An aspartate sits one residue from the end of the target, a carboxymuconolactone decarboxylase-like domain-containing protein, and offers a negative charge beside a surface of helices and loops. The binder is a nanobody of 115 residues.

Target sequence: MAEDRIEAGRAVLASLDPGNEAMLRQAFDQTAPGMTEMILGFFGDVYARPGLPLRERMLVTLAALAALGHAQPQIAAHVKNALNVGLTREEIAEVFMQVSGYAGFPAALNALATARAVFEQDS

Starting nanobody: QVQLVESGGGLVQAGGSLRLSCAASGFTVSSYGMYWYRQAPGKEREWVAAILLHKGRREYADSVKGRFTISRDNAKNTVYLQMNSLKPEDTAVYYCYVLIDGLYWGQGTQVTVSA

That aspartate is target D122. Numbering runs sequentially along each chain, without an antibody scheme. Every structure here is predicted, and every verdict on binding is computed from those structures rather than measured. Each variant is compared with its parent, the best design so far.

## Variant 1: L53F

Binder L53, in CDR2, rests against target V85 and G86. Does binding get worse or better with L53F?

Prediction: Worse, most likely. Phenylalanine touches the same two residues, so its ring seems to add bulk without finding a new partner. The parent keeps leucine.

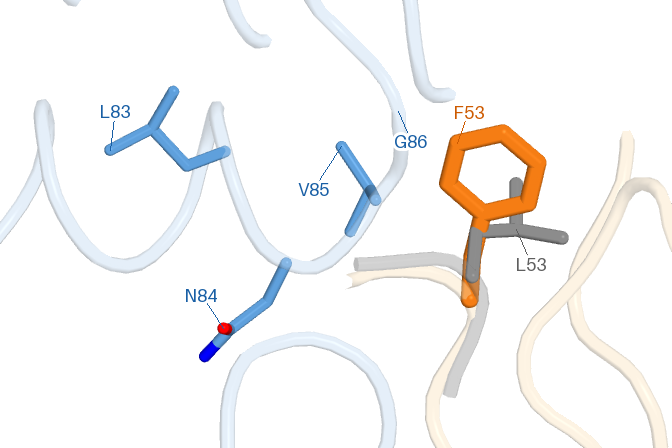
L53F beside target L83, N84, V85 and G86, with the old side chain gray, the new one orange and target residues blue. Each close-up shows one of several predicted models, with close polar atoms joined by dashes; the discussion ignores those that don't recur across predictions.

## Variant 2: K55Y

Binder K55, in CDR2, forms a salt bridge with target D122 and a hydrogen bond to its backbone. Is binding enhanced by K55Y?

Prediction: No, diminished. Tyrosine only grazes target R89 and D122. A neutral ring cannot replace the charge pair, which probably explains the loss, and lysine stays.

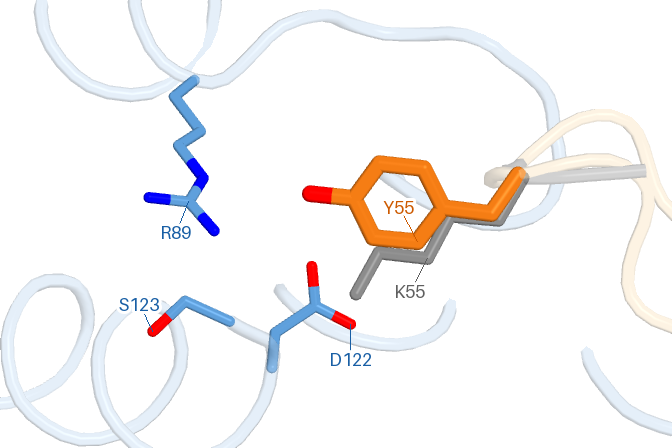
K55Y with target R89, D122 and S123.

## Variant 3: L99M

Binder L99, in CDR3, lies against target V12, S15 and L54. True or false: L99M strengthens binding.

Prediction: True, binding improves. Methionine keeps those contacts and also reaches target Y47. Its longer, flexible chain appears to suit this largely nonpolar patch, and L99M joins the parent.

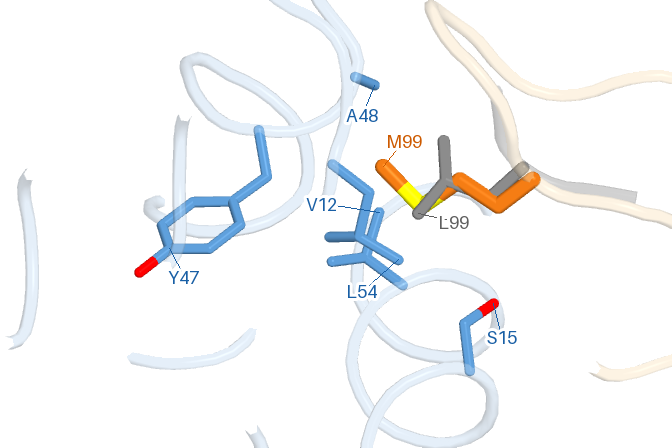
L99M among target V12, S15, Y47, A48 and L54.

## Variant 4: L53E

In the new parent, binder L53 leans on target G86. Would you expect worse or better binding from L53E?

Prediction: Worse, most likely. Glutamate merely brushes target N84, V85 and G86. Binder L52 and H54 gain packing against target N84, but binder K55 loses its packing against D122. An acid may be unwelcome here without a positive partner, and the mutation is dropped.

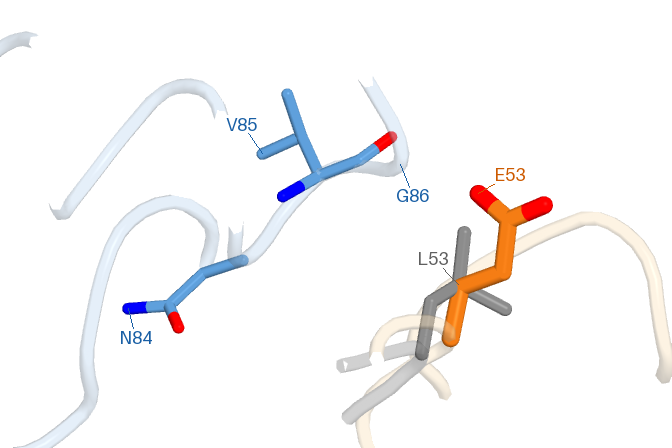
L53E near target N84, V85 and G86.

## Variant 5: K55S

Binder K55 holds target D122 through packing, a salt bridge and a hydrogen bond to the backbone. Does K55S enhance binding?

Prediction: No, it diminishes it. Serine makes no lasting contact with the target. A small neutral residue now fares like the large one, suggesting that lysine's charge and reach matter. K55 remains.

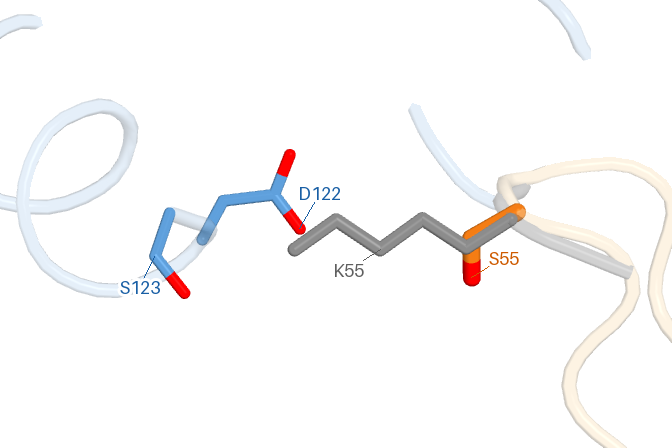
K55S with target D122 and S123.

## Variant 6: G33N/Y97M

Binder G33, in CDR1, has no stable contact. Binder Y97, in CDR3, sits against target A11 and hydrogen-bonds to its backbone and to S15. True or false: G33N/Y97M strengthens binding.

Prediction: True, binding improves. N33 hydrogen-bonds to the backbone of target N84, while M97 only skims A11 and S15. Binder L103 trades target A48 for A11 and V12. The new bond or the repacking may outweigh the lost tyrosine bonds, but neither mutation can be credited alone. Both carry forward.

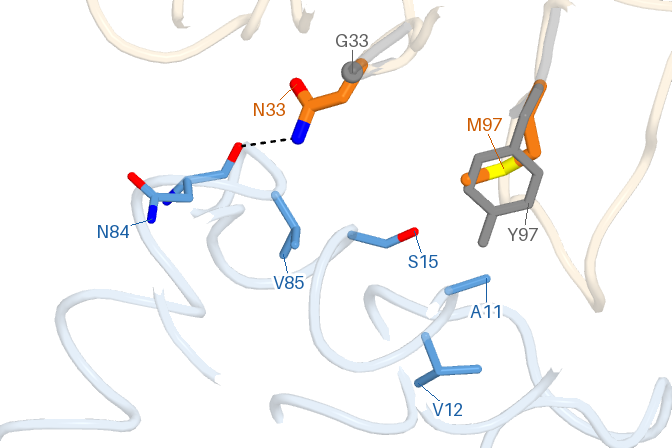
G33N/Y97M with target A11, V12, S15, N84 and V85.

## Variant 7: L52D/G102I

Binder L52, in CDR2, lightly touches target N84, and binder G102, in CDR3, grazes A48 and R49. Does binding get worse or better with L52D/G102I?

Prediction: Much worse, most likely. The nanobody can no longer be placed reliably on the target, so contacts cannot explain the result. Either the new charge or the added bulk could be responsible, and neither is kept.

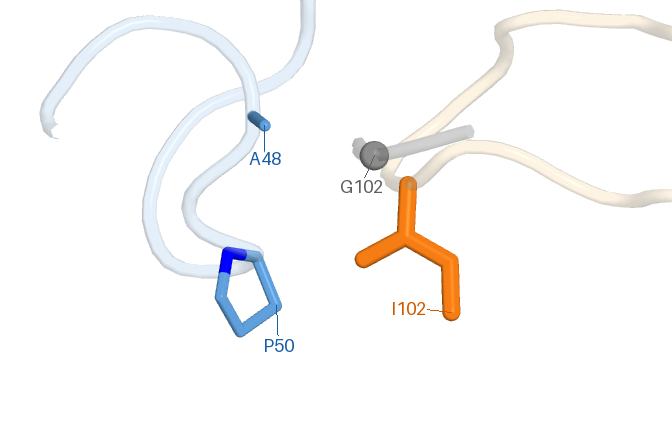
G102I near target A48 and P50.

## Variant 8: L103F

Binder L103, in CDR3, covers target A8, A11 and V12. Is binding enhanced by L103F?

Prediction: No, essentially unaltered. Phenylalanine keeps these contacts and adds target A48. Leucine may already cover the useful part of this nonpolar helix face, and it stays in the parent.

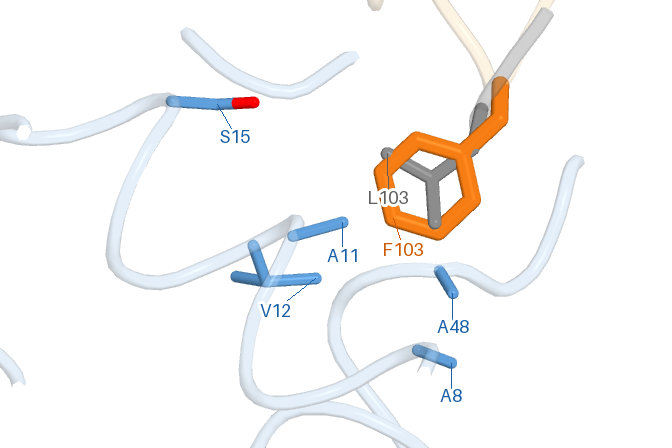
L103F with target A8, A11, V12, S15 and A48.

## Variant 9: R57P

Binder R57, in CDR2, hydrogen-bonds to target N84. True or false: R57P strengthens binding.

Prediction: False; binding gets much weaker. Proline finds no lasting partner, although binder K55 gains a hydrogen bond to the backbone of target S123 and binder L103 reaches A48. Proline cannot donate arginine's hydrogen bond and may also distort the backbone. Arginine is retained.

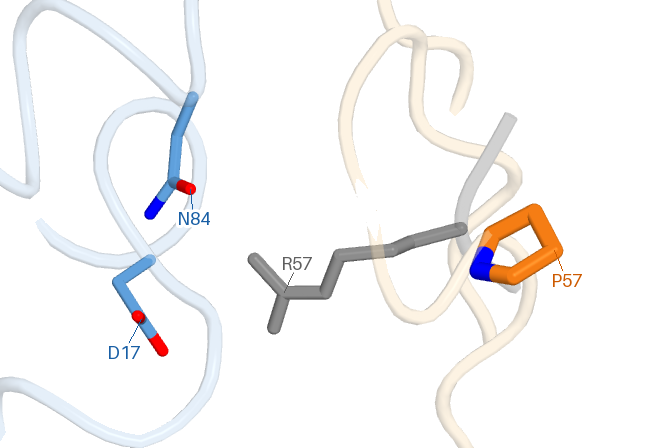
R57P with target D17 and N84.

## Variant 10: L52M/L103K

Binder L52 just reaches target N84, while binder L103 rests on A8, A11 and V12. Is binding worse or better with L52M/L103K?

Prediction: Far worse, most likely. No trustworthy arrangement of the complex emerges. A lysine facing nonpolar residues is a plausible cause, but the methionine cannot be cleared. The parent stands.

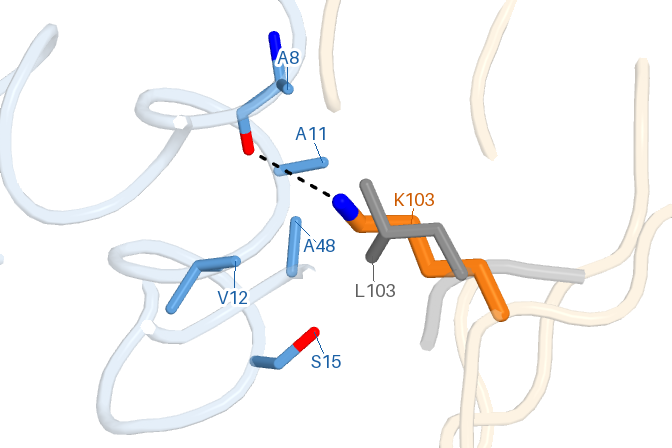
L103K with target A8, A11, V12, S15 and A48.

## Variant 11: M97L/L103F

Binder M97 skims target A11 and S15, and binder L103 covers A8, A11 and V12. Does M97L/L103F enhance binding?

Prediction: No, binding is diminished. L97 only brushes target S15, F103 again adds A48, and binder R45 loses its salt bridge with target E7. Since L103F alone changes little, suspicion falls on the branched leucine at 97, or on the combination. Both are set aside.

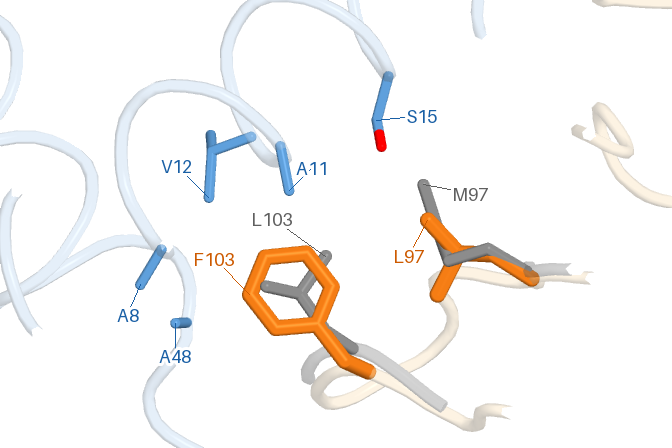
M97L/L103F with target A8, A11, V12, S15 and A48.

## Variant 12: D101N/L103G

Binder D101, in CDR3, lies against target P53, and binder L103 against A8, A11 and V12. True or false: D101N/L103G strengthens binding.

Prediction: False; binding is essentially unchanged. N101 settles against target P50 and hydrogen-bonds to its backbone, while G103 has no steady partner. Binder M99 exchanges target Y47 for A11. Gains may offset losses, or both positions may simply be tolerant. The parent is kept.

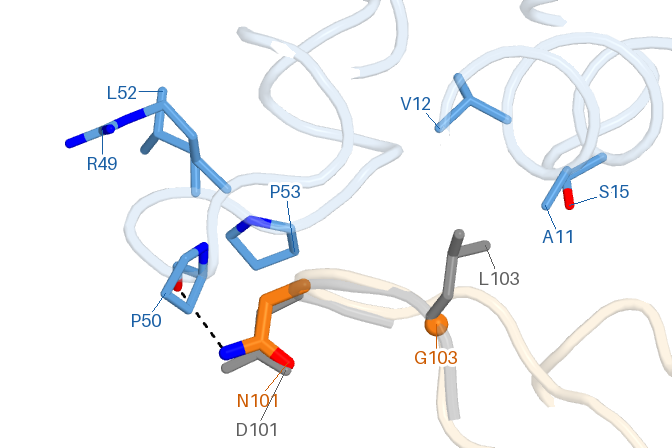
D101N/L103G with target A11, V12, P50, P53 and their neighbors.

## Variant 13: G102D

Binder G102 makes only glancing contact with target A48 and R49. Does binding get worse or better with G102D?

Prediction: Worse, most likely. Aspartate grazes A48 and forms no salt bridge with R49. The contacts explain little, though the loop may need glycine's flexibility or small size. Glycine stays.

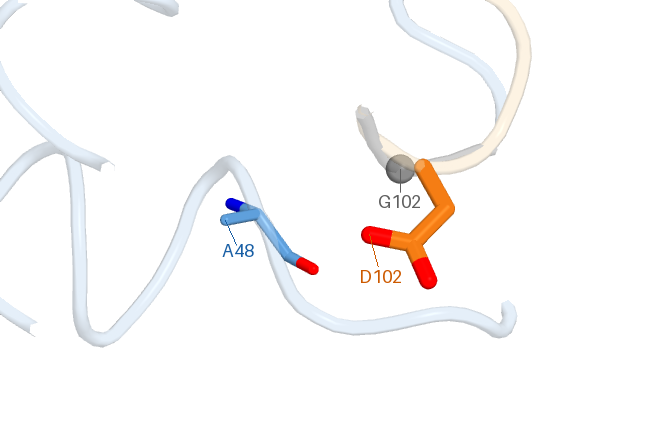
G102D beside target A48.

## Variant 14: Y35L

Binder Y35, in CDR1, presses on target A14 and S15 and hydrogen-bonds to the S15 backbone. Is binding enhanced by Y35L?

Prediction: Yes, greatly enhanced. Leucine keeps the packing, binder N33 takes over hydrogen bonding to the S15 backbone, and binder M97 settles onto target A11. The smaller side chain probably lets its neighbors fit more closely against the helix. Y35L enters the parent.

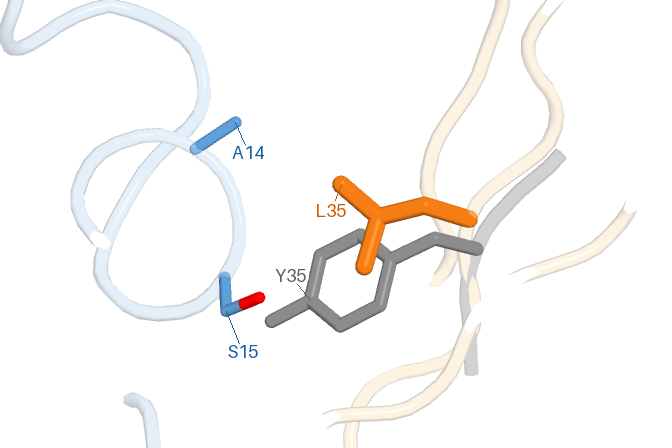
Y35L with target A14 and S15.

## Variant 15: L52I/H54K

Binder L52 now rests on target P18. Binder H54, also in CDR2, nestles against L83, N84 and D122 and hydrogen-bonds to D122. True or false: L52I/H54K strengthens binding.

Prediction: False; binding gets much weaker. I52 only brushes target P18 and N84, and K54 makes no lasting contact. Binder L53 gains packing against N84 and V85, but binder K55 loses its whole hold on D122. The pair seems to unseat CDR2 from that aspartate, and is discarded.

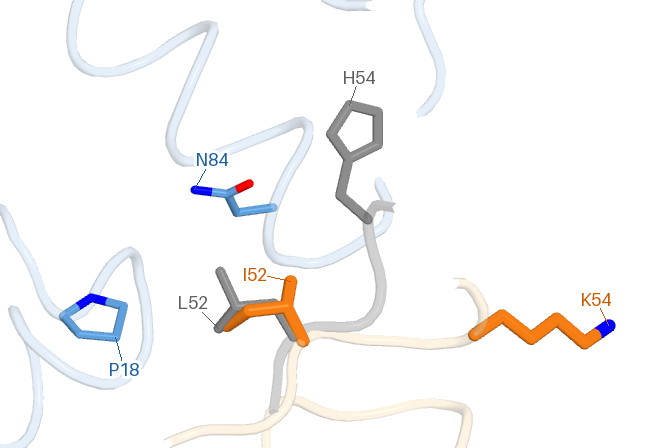
L52I/H54K with target P18 and N84, the old binder laid onto the new pose.

## Variant 16: H54R/M99P

Binder H54 touches target L83, N84 and D122, while binder M99 spans target V12, S15, Y47 and L54. Should binding be worse or better with H54R/M99P?

Prediction: Much worse, most likely. R54 keeps histidine's neighbors, with a hydrogen bond to N84 and a salt bridge to D122, but P99 loses V12 and Y47. Binder L52 moves from target P18 to N84, and binder K55 and M97 lose packing. Proline may disrupt CDR3, although the two effects cannot be separated. Neither mutation is adopted.

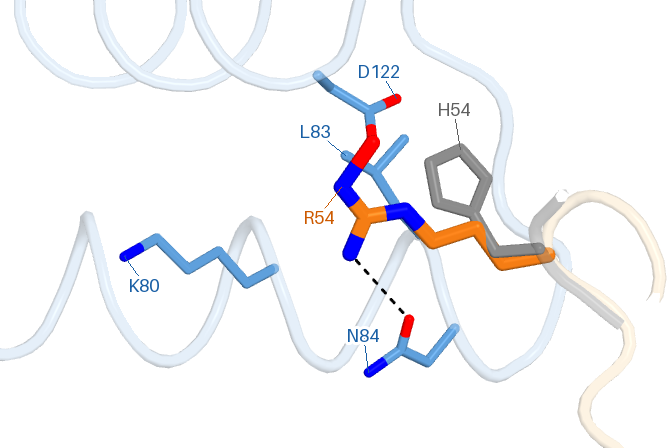
H54R with target K80, L83, N84 and D122.

## Variant 17: L35Y/L53I

Binder L35 lies against target A14 and S15, and binder L53 skims N84, V85 and G86. Is binding enhanced by L35Y/L53I?

Prediction: No, diminished. Y35 keeps the packing and hydrogen-bonds to the backbones of A14 and S15, while I53 rests on G86. However, binder N33 loses its bond to S15, and binder L52 and M97 lose their packing against P18 and A11, respectively. Given variant 14, the returning tyrosine is the likely cause, and isoleucine's own effect is uncertain. The parent stands.

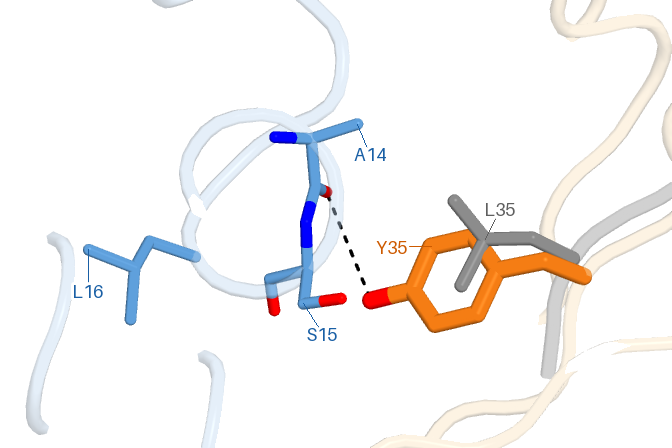
L35Y with target A14, S15 and L16.

## What this target wants

The best design overall is G33N/Y35L/Y97M/L99M, which is predicted to bind far better than the starting nanobody.

Final sequence: QVQLVESGGGLVQAGGSLRLSCAASGFTVSSYNMLWYRQAPGKEREWVAAILLHKGRREYADSVKGRFTISRDNAKNTVYLQMNSLKPEDTAVYYCMVMIDGLYWGQGTQVTVSA

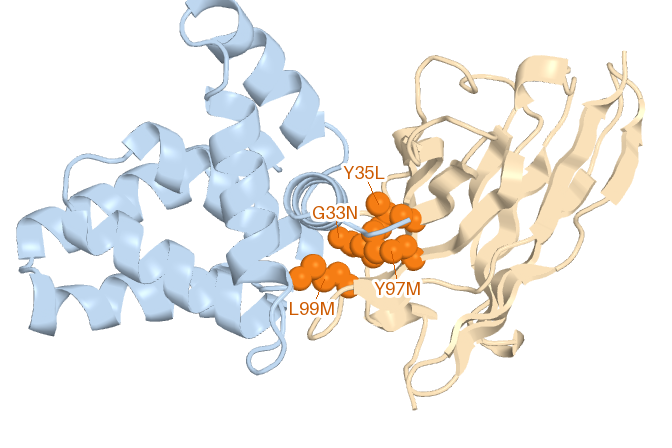
The whole final complex, with the target pale blue, the binder pale orange and the side chains of G33N/Y35L/Y97M/L99M as orange spheres.

Against the target helix that carries A11 to S15, the predictions favor medium-sized nonpolar side chains: leucine at binder position 35 and methionine at 99. They also favor M97 together with N33, whose amide links the backbones of target S15 and N84. Binder position 103 accepts leucine or phenylalanine, and even glycine when paired with D101N.

In CDR2, the predictions favor keeping the polar contacts, with binder K55 and H54 on target D122 and binder R57 on target D17 and N84. Leucine remains the preferred choice at binder positions 52 and 53, although 52 and 54 are changed only in pairs. The modelled interface also includes untested supports: salt bridges from binder E44 and R45 to target R10 and E7, binder W47 and E59 against target P18, and a backbone hydrogen bond between binder I100 and target L54.

The predictions argue against tyrosine or serine at binder position 55, proline at 57, phenylalanine or glutamate at 53, aspartate at 102 and tyrosine at 35. Proline at 99 and lysine at 103 are suspect on paired evidence only. Overall, they favor side chains that let their neighbors fit, even at the cost of a hydrogen bond of their own.